# A nanobody against a bacterial HPt domain

A phenylalanine on one of the target's helices gives this site its character: an aromatic ring surrounded by small alanines and charged side chains. The target was a bacterial HPt domain-containing protein, and the binder was a nanobody of 113 residues.

Target sequence: MASLSSEPRITAPALDRPIDLVHLSRVAFGDRALEREVLGLFMRQSAIQLDRLKGARTAQTFGVAAHTLKGSALGIGAQHVAIIAAEAEALAGQHDTAEAFEVLARLEARVAESHLYISQLLAGGH

Starting nanobody: QVQLVESGGGLVQPGRSLRLSCAASGYIFSNSMMAWYRQAPGKQRELVASIFNPERIYYADSVKGRFTISRDNGKNTVYLQMNSLKPEDTAVYYCNVGADDYWGQGTQVTVSS

Folding the sequences together gives this model.
Amino acid sequence: MASLSSEPRITAPALDRPIDLVHLSRVAFGDRALEREVLGLFMRQSAIQLDRLKGARTAQTFGVAAHTLKGSALGIGAQHVAIIAAEAEALAGQHDTAEAFEVLARLEARVAESHLYISQLLAGGH
Amino acid sequence: QVQLVESGGGLVQPGRSLRLSCAASGYIFSNSMMAWYRQAPGKQRELVASIFNPERIYYADSVKGRFTISRDNGKNTVYLQMNSLKPEDTAVYYCNVGADDYWGQGTQVTVSS
């Protein structure tokens, strides 16, 4: 009895980890020093943009911060952060609504999760 | 681990006031968003108020002008001052700190004559 397995593979990102390590290795060309550098940059940039998002009082400030965070997250493989940042970006015109505040709470959680994970990677790898 | 402890609930007559407190302990988020939610019997939990800082606050329309959220950054404590209470404010009130997984046990507020 033979099983055919020819359907195209539509891969979701590896969402069980805060950082897709295959993606990270690819964008850093396998250079561990560069991986550490870009992880550190993401920790700093994500903290800055999250604070801008949380304090944003205009749609423009909210949208720019969400967009920047989304791009930074995509760049290093932080898919959970990127997904929620995209949701926040879509809410820029509604930045003072319950929906926006709730998305920010979820985004804060995903950023904190990524920071903890990155700290563990950096501590373990020098 | 973050732990949240709500207090200040009770039974009050319409038109009266209550002040809820939520103290966070464990891993302390000095710059976290803090929020109050409420859930009445048979209803979904709803966001009542959220605060990042004094200039970035959300209130549900049903409580604007009557409720005031505030925080003490030094104590990681959020407060909800509830004035002009109405029977429809009857609910269990929950504290939340910036994340889906950090909730208090809730404190019952009952507004009834």

Residues are numbered sequentially along each chain, not by an antibody convention. All structures and binding outcomes here came from computation, and none was measured. Each design made one change to the running best, which was at first the starting nanobody.

## Around the target's F101

The first design made the change S50H in the binder's CDR2, where the small serine had rested against the target's F101. The result was a far poorer predicted binder, and the model could not place it on the target with confidence. There may have been too little room for a histidine ring so close to the phenylalanine.

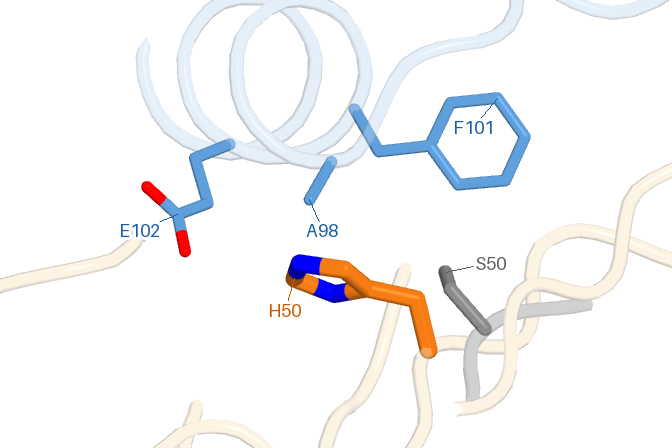
S50H near the target's A98, F101 and E102, with the old side chain in gray, the new one in orange and target residues in blue. Only one of the repeated predictions is pictured each time, with dashes for its possible hydrogen bonds; the text counts only contacts that most of the models share.

M33Y, in CDR1, replaced a methionine that lay against the target's K54, F101 and L104 and made a backbone hydrogen bond to E108. By the model, this design was less likely to bind. The tyrosine kept that bond and touched F101 and A105, but gave up K54 and L104. The binder's S50 also left F101, and its R56 lost a hydrogen bond to the K54 backbone. A rigid ring probably could not follow the surface as the flexible methionine had.

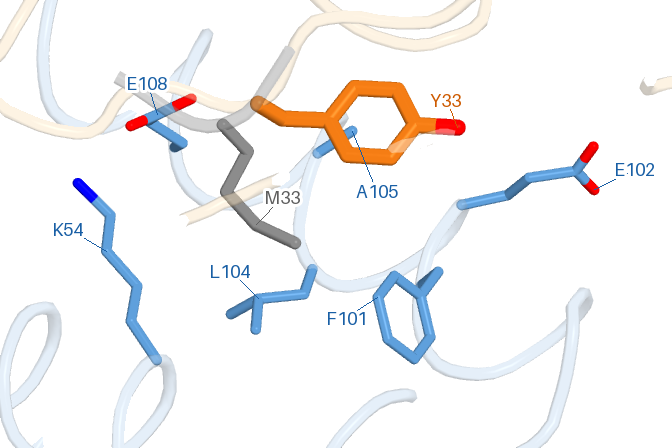
M33Y with the target's K54, F101, E102, L104, A105 and E108.

R56M altered a richly connected CDR2 residue. The arginine had hydrogen-bonded to the backbone of the target's K54, A56 and H95, formed a salt bridge with D96, and lain against K54, G55 and F101. The variant was much less likely to bind, by the model, and had no reliable docked position. Methionine has a long chain but neither the charge nor the hydrogen-bond donors of arginine, which likely explains the loss.

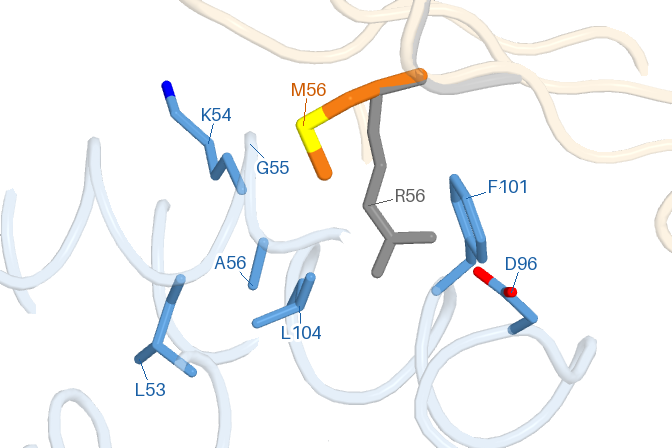
R56M, laid onto the earlier design's pose, with the target's L53, K54, G55, A56, D96, F101 and L104.

F52Y added a hydroxyl to a CDR2 ring that covered the target's K54 and G55. This gave a better predicted binder, which became the running best. The tyrosine touched the same residues, so the contacts did not explain the gain. Glycine, lacking a side chain, does leave a flat patch that suits either ring.

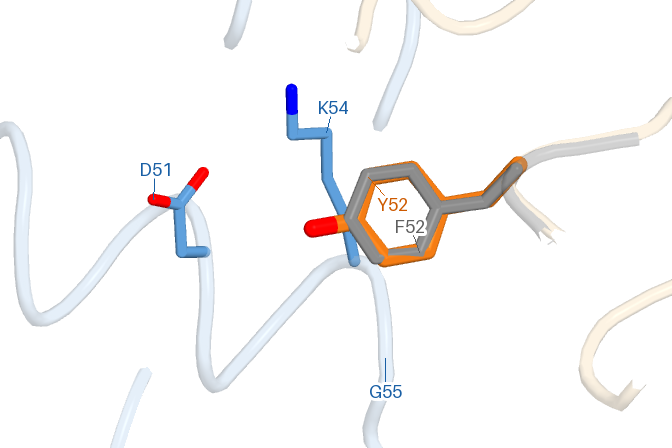
F52Y with the target's D51, K54 and G55.

S50H was then made on the design carrying Y52, where the serine still touched the target's F101. Once more the predicted binder was far poorer. This time the histidine could be seen against F101, while the binder's L47 lost contact with E102 and its R56 with A56. The binder's D101 also sat near the like-charged E113 of the target. The larger side chain seems to have unsettled its neighbours.

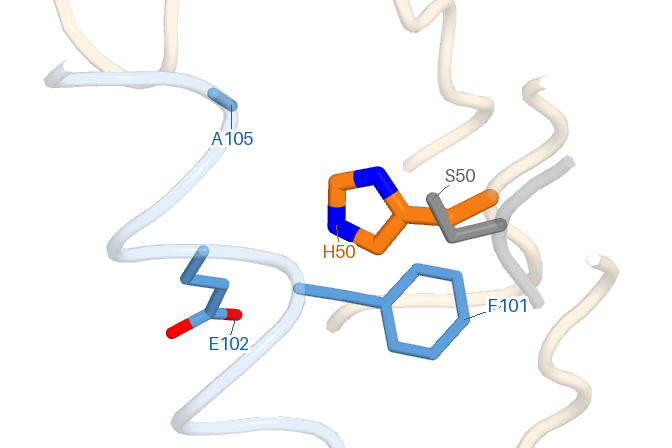
S50H with the target's F101, E102 and A105.

## CDR3 and the edges of the central patch

The binder's D101, in CDR3, only grazed the target's R110, and the next design changed it to leucine. With D101L the nanobody was more likely to bind, by the model, and the change was carried forward. The leucine settled on the target's A109 and the binder's neighbouring D100 formed a salt bridge with R110, although the framework residue Y37 lost a contact with E102. Removing a negative charge from the vicinity of the target's E113 may have helped, as may covering the alanine.

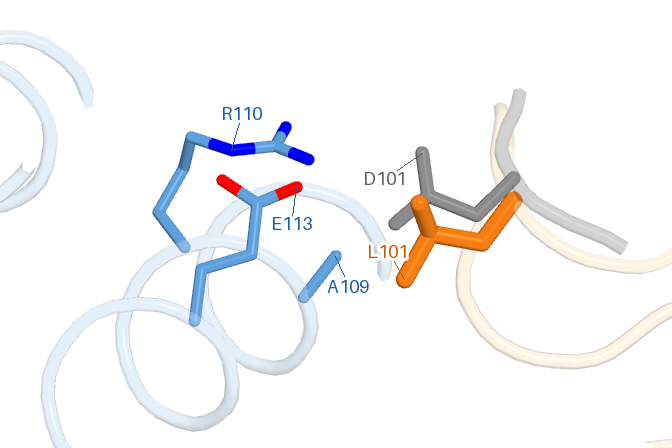
D101L with the target's A109, R110 and E113.

M33V put a short, branched side chain in place of the methionine that spanned the target's K54, F101 and L104. A far poorer predicted binder resulted. Valine touched K54 and A105 and kept the backbone bond to E108, but reached neither F101 nor L104. Elsewhere, the binder's L47 left E102, and its D100 traded the R110 salt bridge for contact with R106. Both tyrosine and valine had missed L104, suggesting that this position needed reach as well as flexibility.

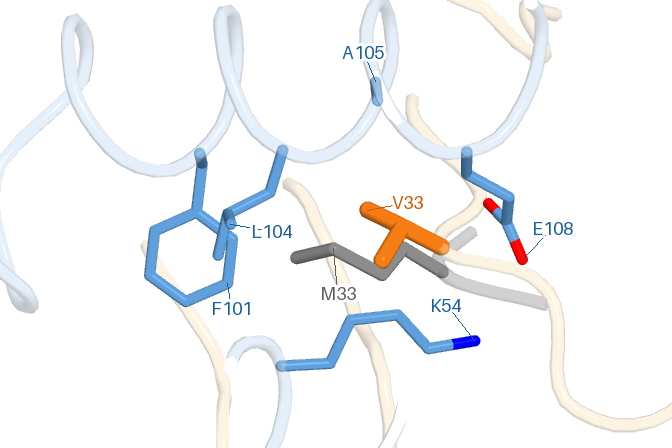
M33V with the target's K54, F101, L104, A105 and E108.

E55D shortened the CDR2 glutamate that formed a salt bridge with the target's R57. The design was about as likely to bind as before, by the model, and the running best kept E55. Aspartate held the salt bridge and lay against the arginine, so either acid apparently could reach this loop residue.

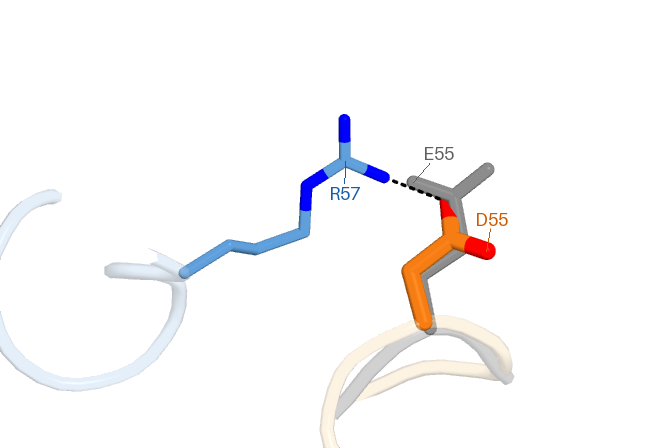
E55D with the target's R57.

L101R exchanged the binder's leucine, resting on the target's A109, for a positively charged residue. It was neither a better nor a poorer predicted binder, and L101 stayed. Arginine also touched A109, presumably through the hydrocarbon part of its chain. The earlier gain here therefore did not seem to depend on leucine in particular.

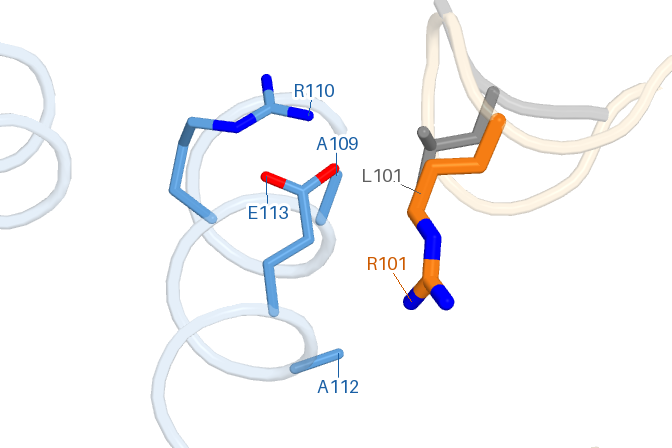
L101R with the target's A109, R110, A112 and E113.

Y58K changed the CDR2 tyrosine that lay across the target's T97, A98 and F101. The model judged this design far less likely to bind. Lysine still touched F101 and added a hydrogen bond to the backbone of D96, but no longer covered T97 or A98. The new bond was probably a poor exchange for the broad face of a ring.

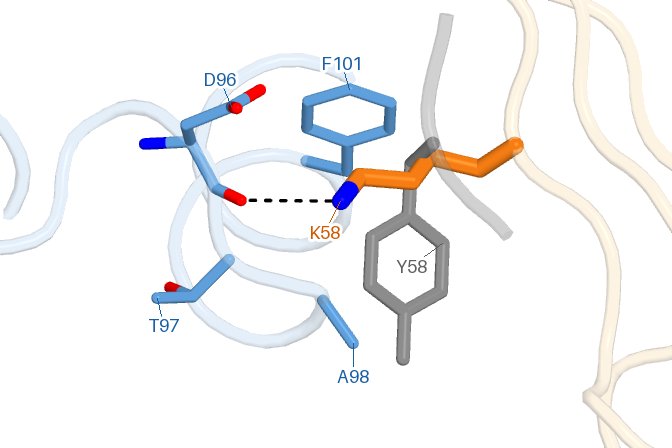
Y58K with the target's D96, T97, A98 and F101.

G98K gave a side chain to a CDR3 glycine that had only brushed the target's A105 and A109. This design was a better predicted binder and took over as the running best. The lysine stretched along the target's E108, A109 and A112, and the binder's M33 gained contact with E108. Meanwhile its R56 lost a contact with A56, and its D100 came near the like-charged E113. The lysine probably filled vacant space along the helix. Its charge may also have suited E108, though no salt bridge appeared.

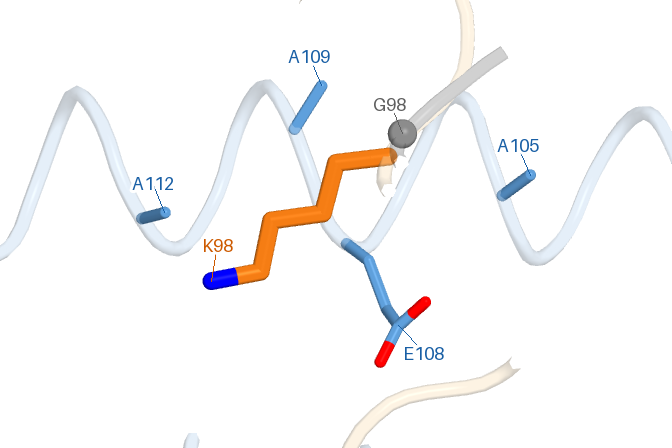
G98K with the target's A105, E108, A109 and A112.

## The loops along the rim

Y52K replaced the binder's ring over the target's K54 and G55 with a lysine. It proved a much poorer predicted binder, for which no dependable complex emerged. The change removed a flat surface and introduced a positive charge beside the target's own lysine, and either could have been responsible.

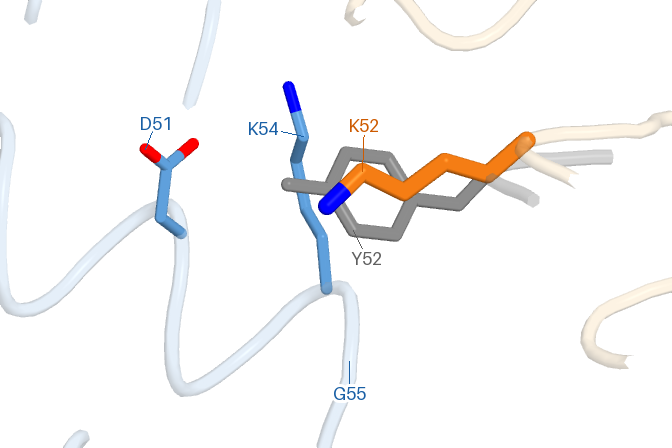
Y52K with the target's D51, K54 and G55.

I57G removed a CDR2 side chain that made only glancing contact with the target's F101. By the model, binding became far less likely, and the nanobody's position was uncertain. So slight a contact could hardly explain this. The isoleucine sat between the binder's R56 and Y58, and a flexible glycine may have loosened the segment that presented them.

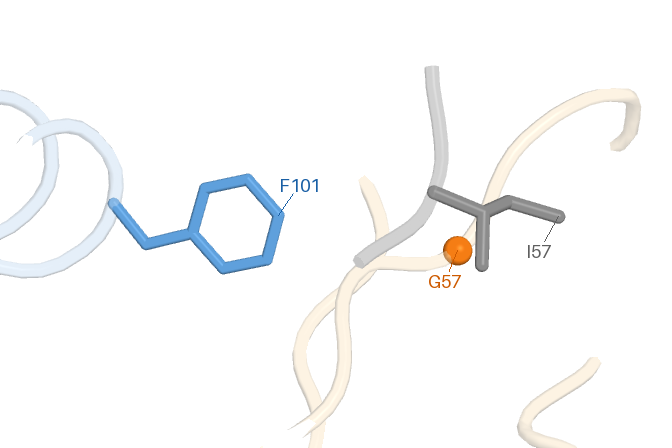
I57G with the target's F101.

D100P changed the CDR3 aspartate that formed a salt bridge with the target's R110 while lying close to the like-charged E113. The variant was a far poorer predicted binder and could not be docked convincingly. Proline cannot make the salt bridge and also restricts the backbone, and this design could not separate the two effects.

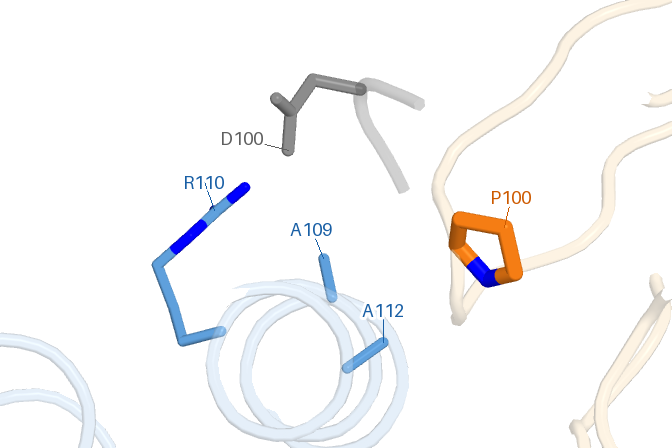
D100P, laid onto the earlier design's pose, with the target's A109, R110 and A112.

N31D placed an acid in CDR1, where the asparagine had made a hydrogen bond to the target's D51 and a backbone hydrogen bond to K54. The likelihood of binding hardly moved, by the model, and N31 was retained. The bond to D51 disappeared while the backbone bond survived, suggesting that the former contributed little.

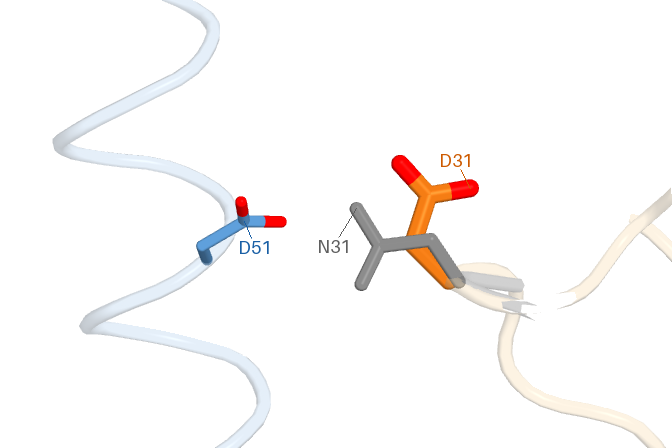
N31D with the target's D51, the old binder laid onto the new pose.

Y52W enlarged the binder's ring over the target's K54 and G55. This was a comparable predicted binder, so the running best kept its tyrosine. Tryptophan covered the same residues and extended to D51, while the binder's E55 lost some close contact with R57. Aromatic character seemed to matter more here than extra size.

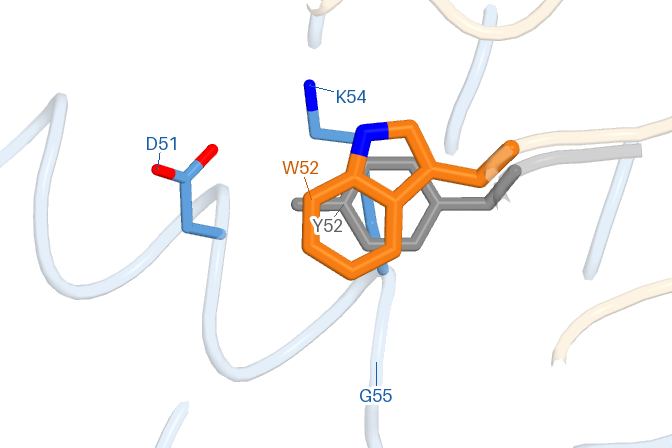
Y52W with the target's D51, K54 and G55.

L101M swapped the binder's leucine on the target's A109 for methionine. The design was no more or less likely to bind, by the model, and the change was not kept. Methionine touched A109, as leucine and arginine had. All three offered a hydrocarbon stretch without a negative charge, which may have been all the position required.

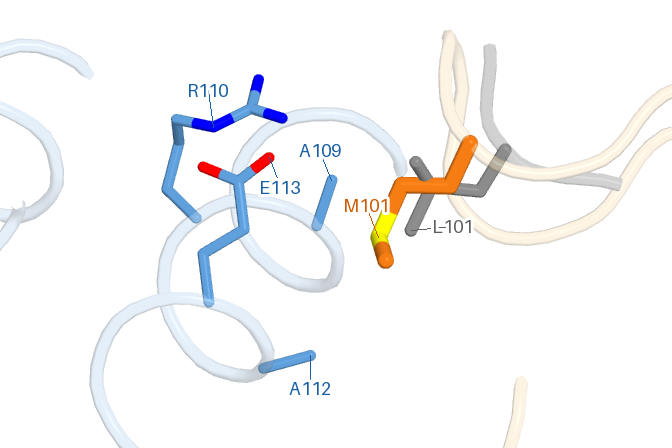
L101M with the target's A109, R110, A112 and E113.

## The whole interface

The best design overall carried F52Y/G98K/D101L. It was a far better predicted binder than the starting nanobody, and its interface was modelled with confidence.

Final nanobody: QVQLVESGGGLVQPGRSLRLSCAASGYIFSNSMMAWYRQAPGKQRELVASIYNPERIYYADSVKGRFTISRDNGKNTVYLQMNSLKPEDTAVYYCNVKADLYWGQGTQVTVSS

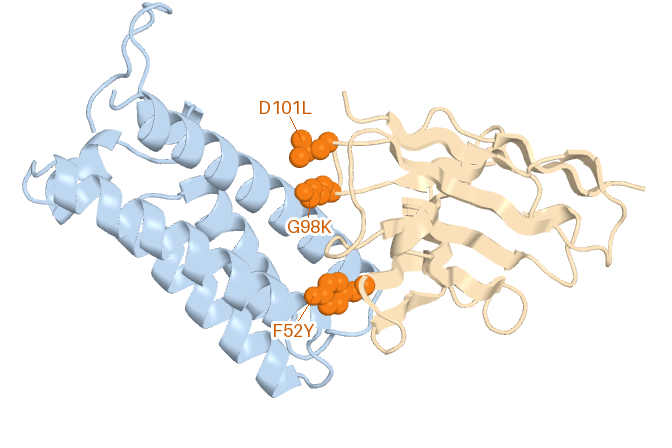
The final complex, with the target in pale blue, the binder in pale orange and the side chains that differ from the start as orange spheres.

The predictions favored a close fit around the target's F101. On the binder, that meant a long, flexible methionine at 33 reaching to L104, a small serine at 50, and a tyrosine at 58 covering T97 and A98. The binder's R56 was favored for tying together the target's loop backbone and D96, with I57 kept beside it. Over the target's K54 and G55, the model preferred an aromatic residue at binder position 52, with tyrosine and tryptophan about equal.

Along the target's helix from E108 to E113, the predictions favored lysine at binder position 98, aspartate at 100 facing R110, and a long, non-acidic side chain at 101 resting on A109. They tolerated either acid at 55 and either asparagine or aspartate at 31. They argued against histidine at 50, tyrosine or valine at 33, lysine in place of the rings at 52 and 58, methionine at 56, glycine at 57 and proline at 100.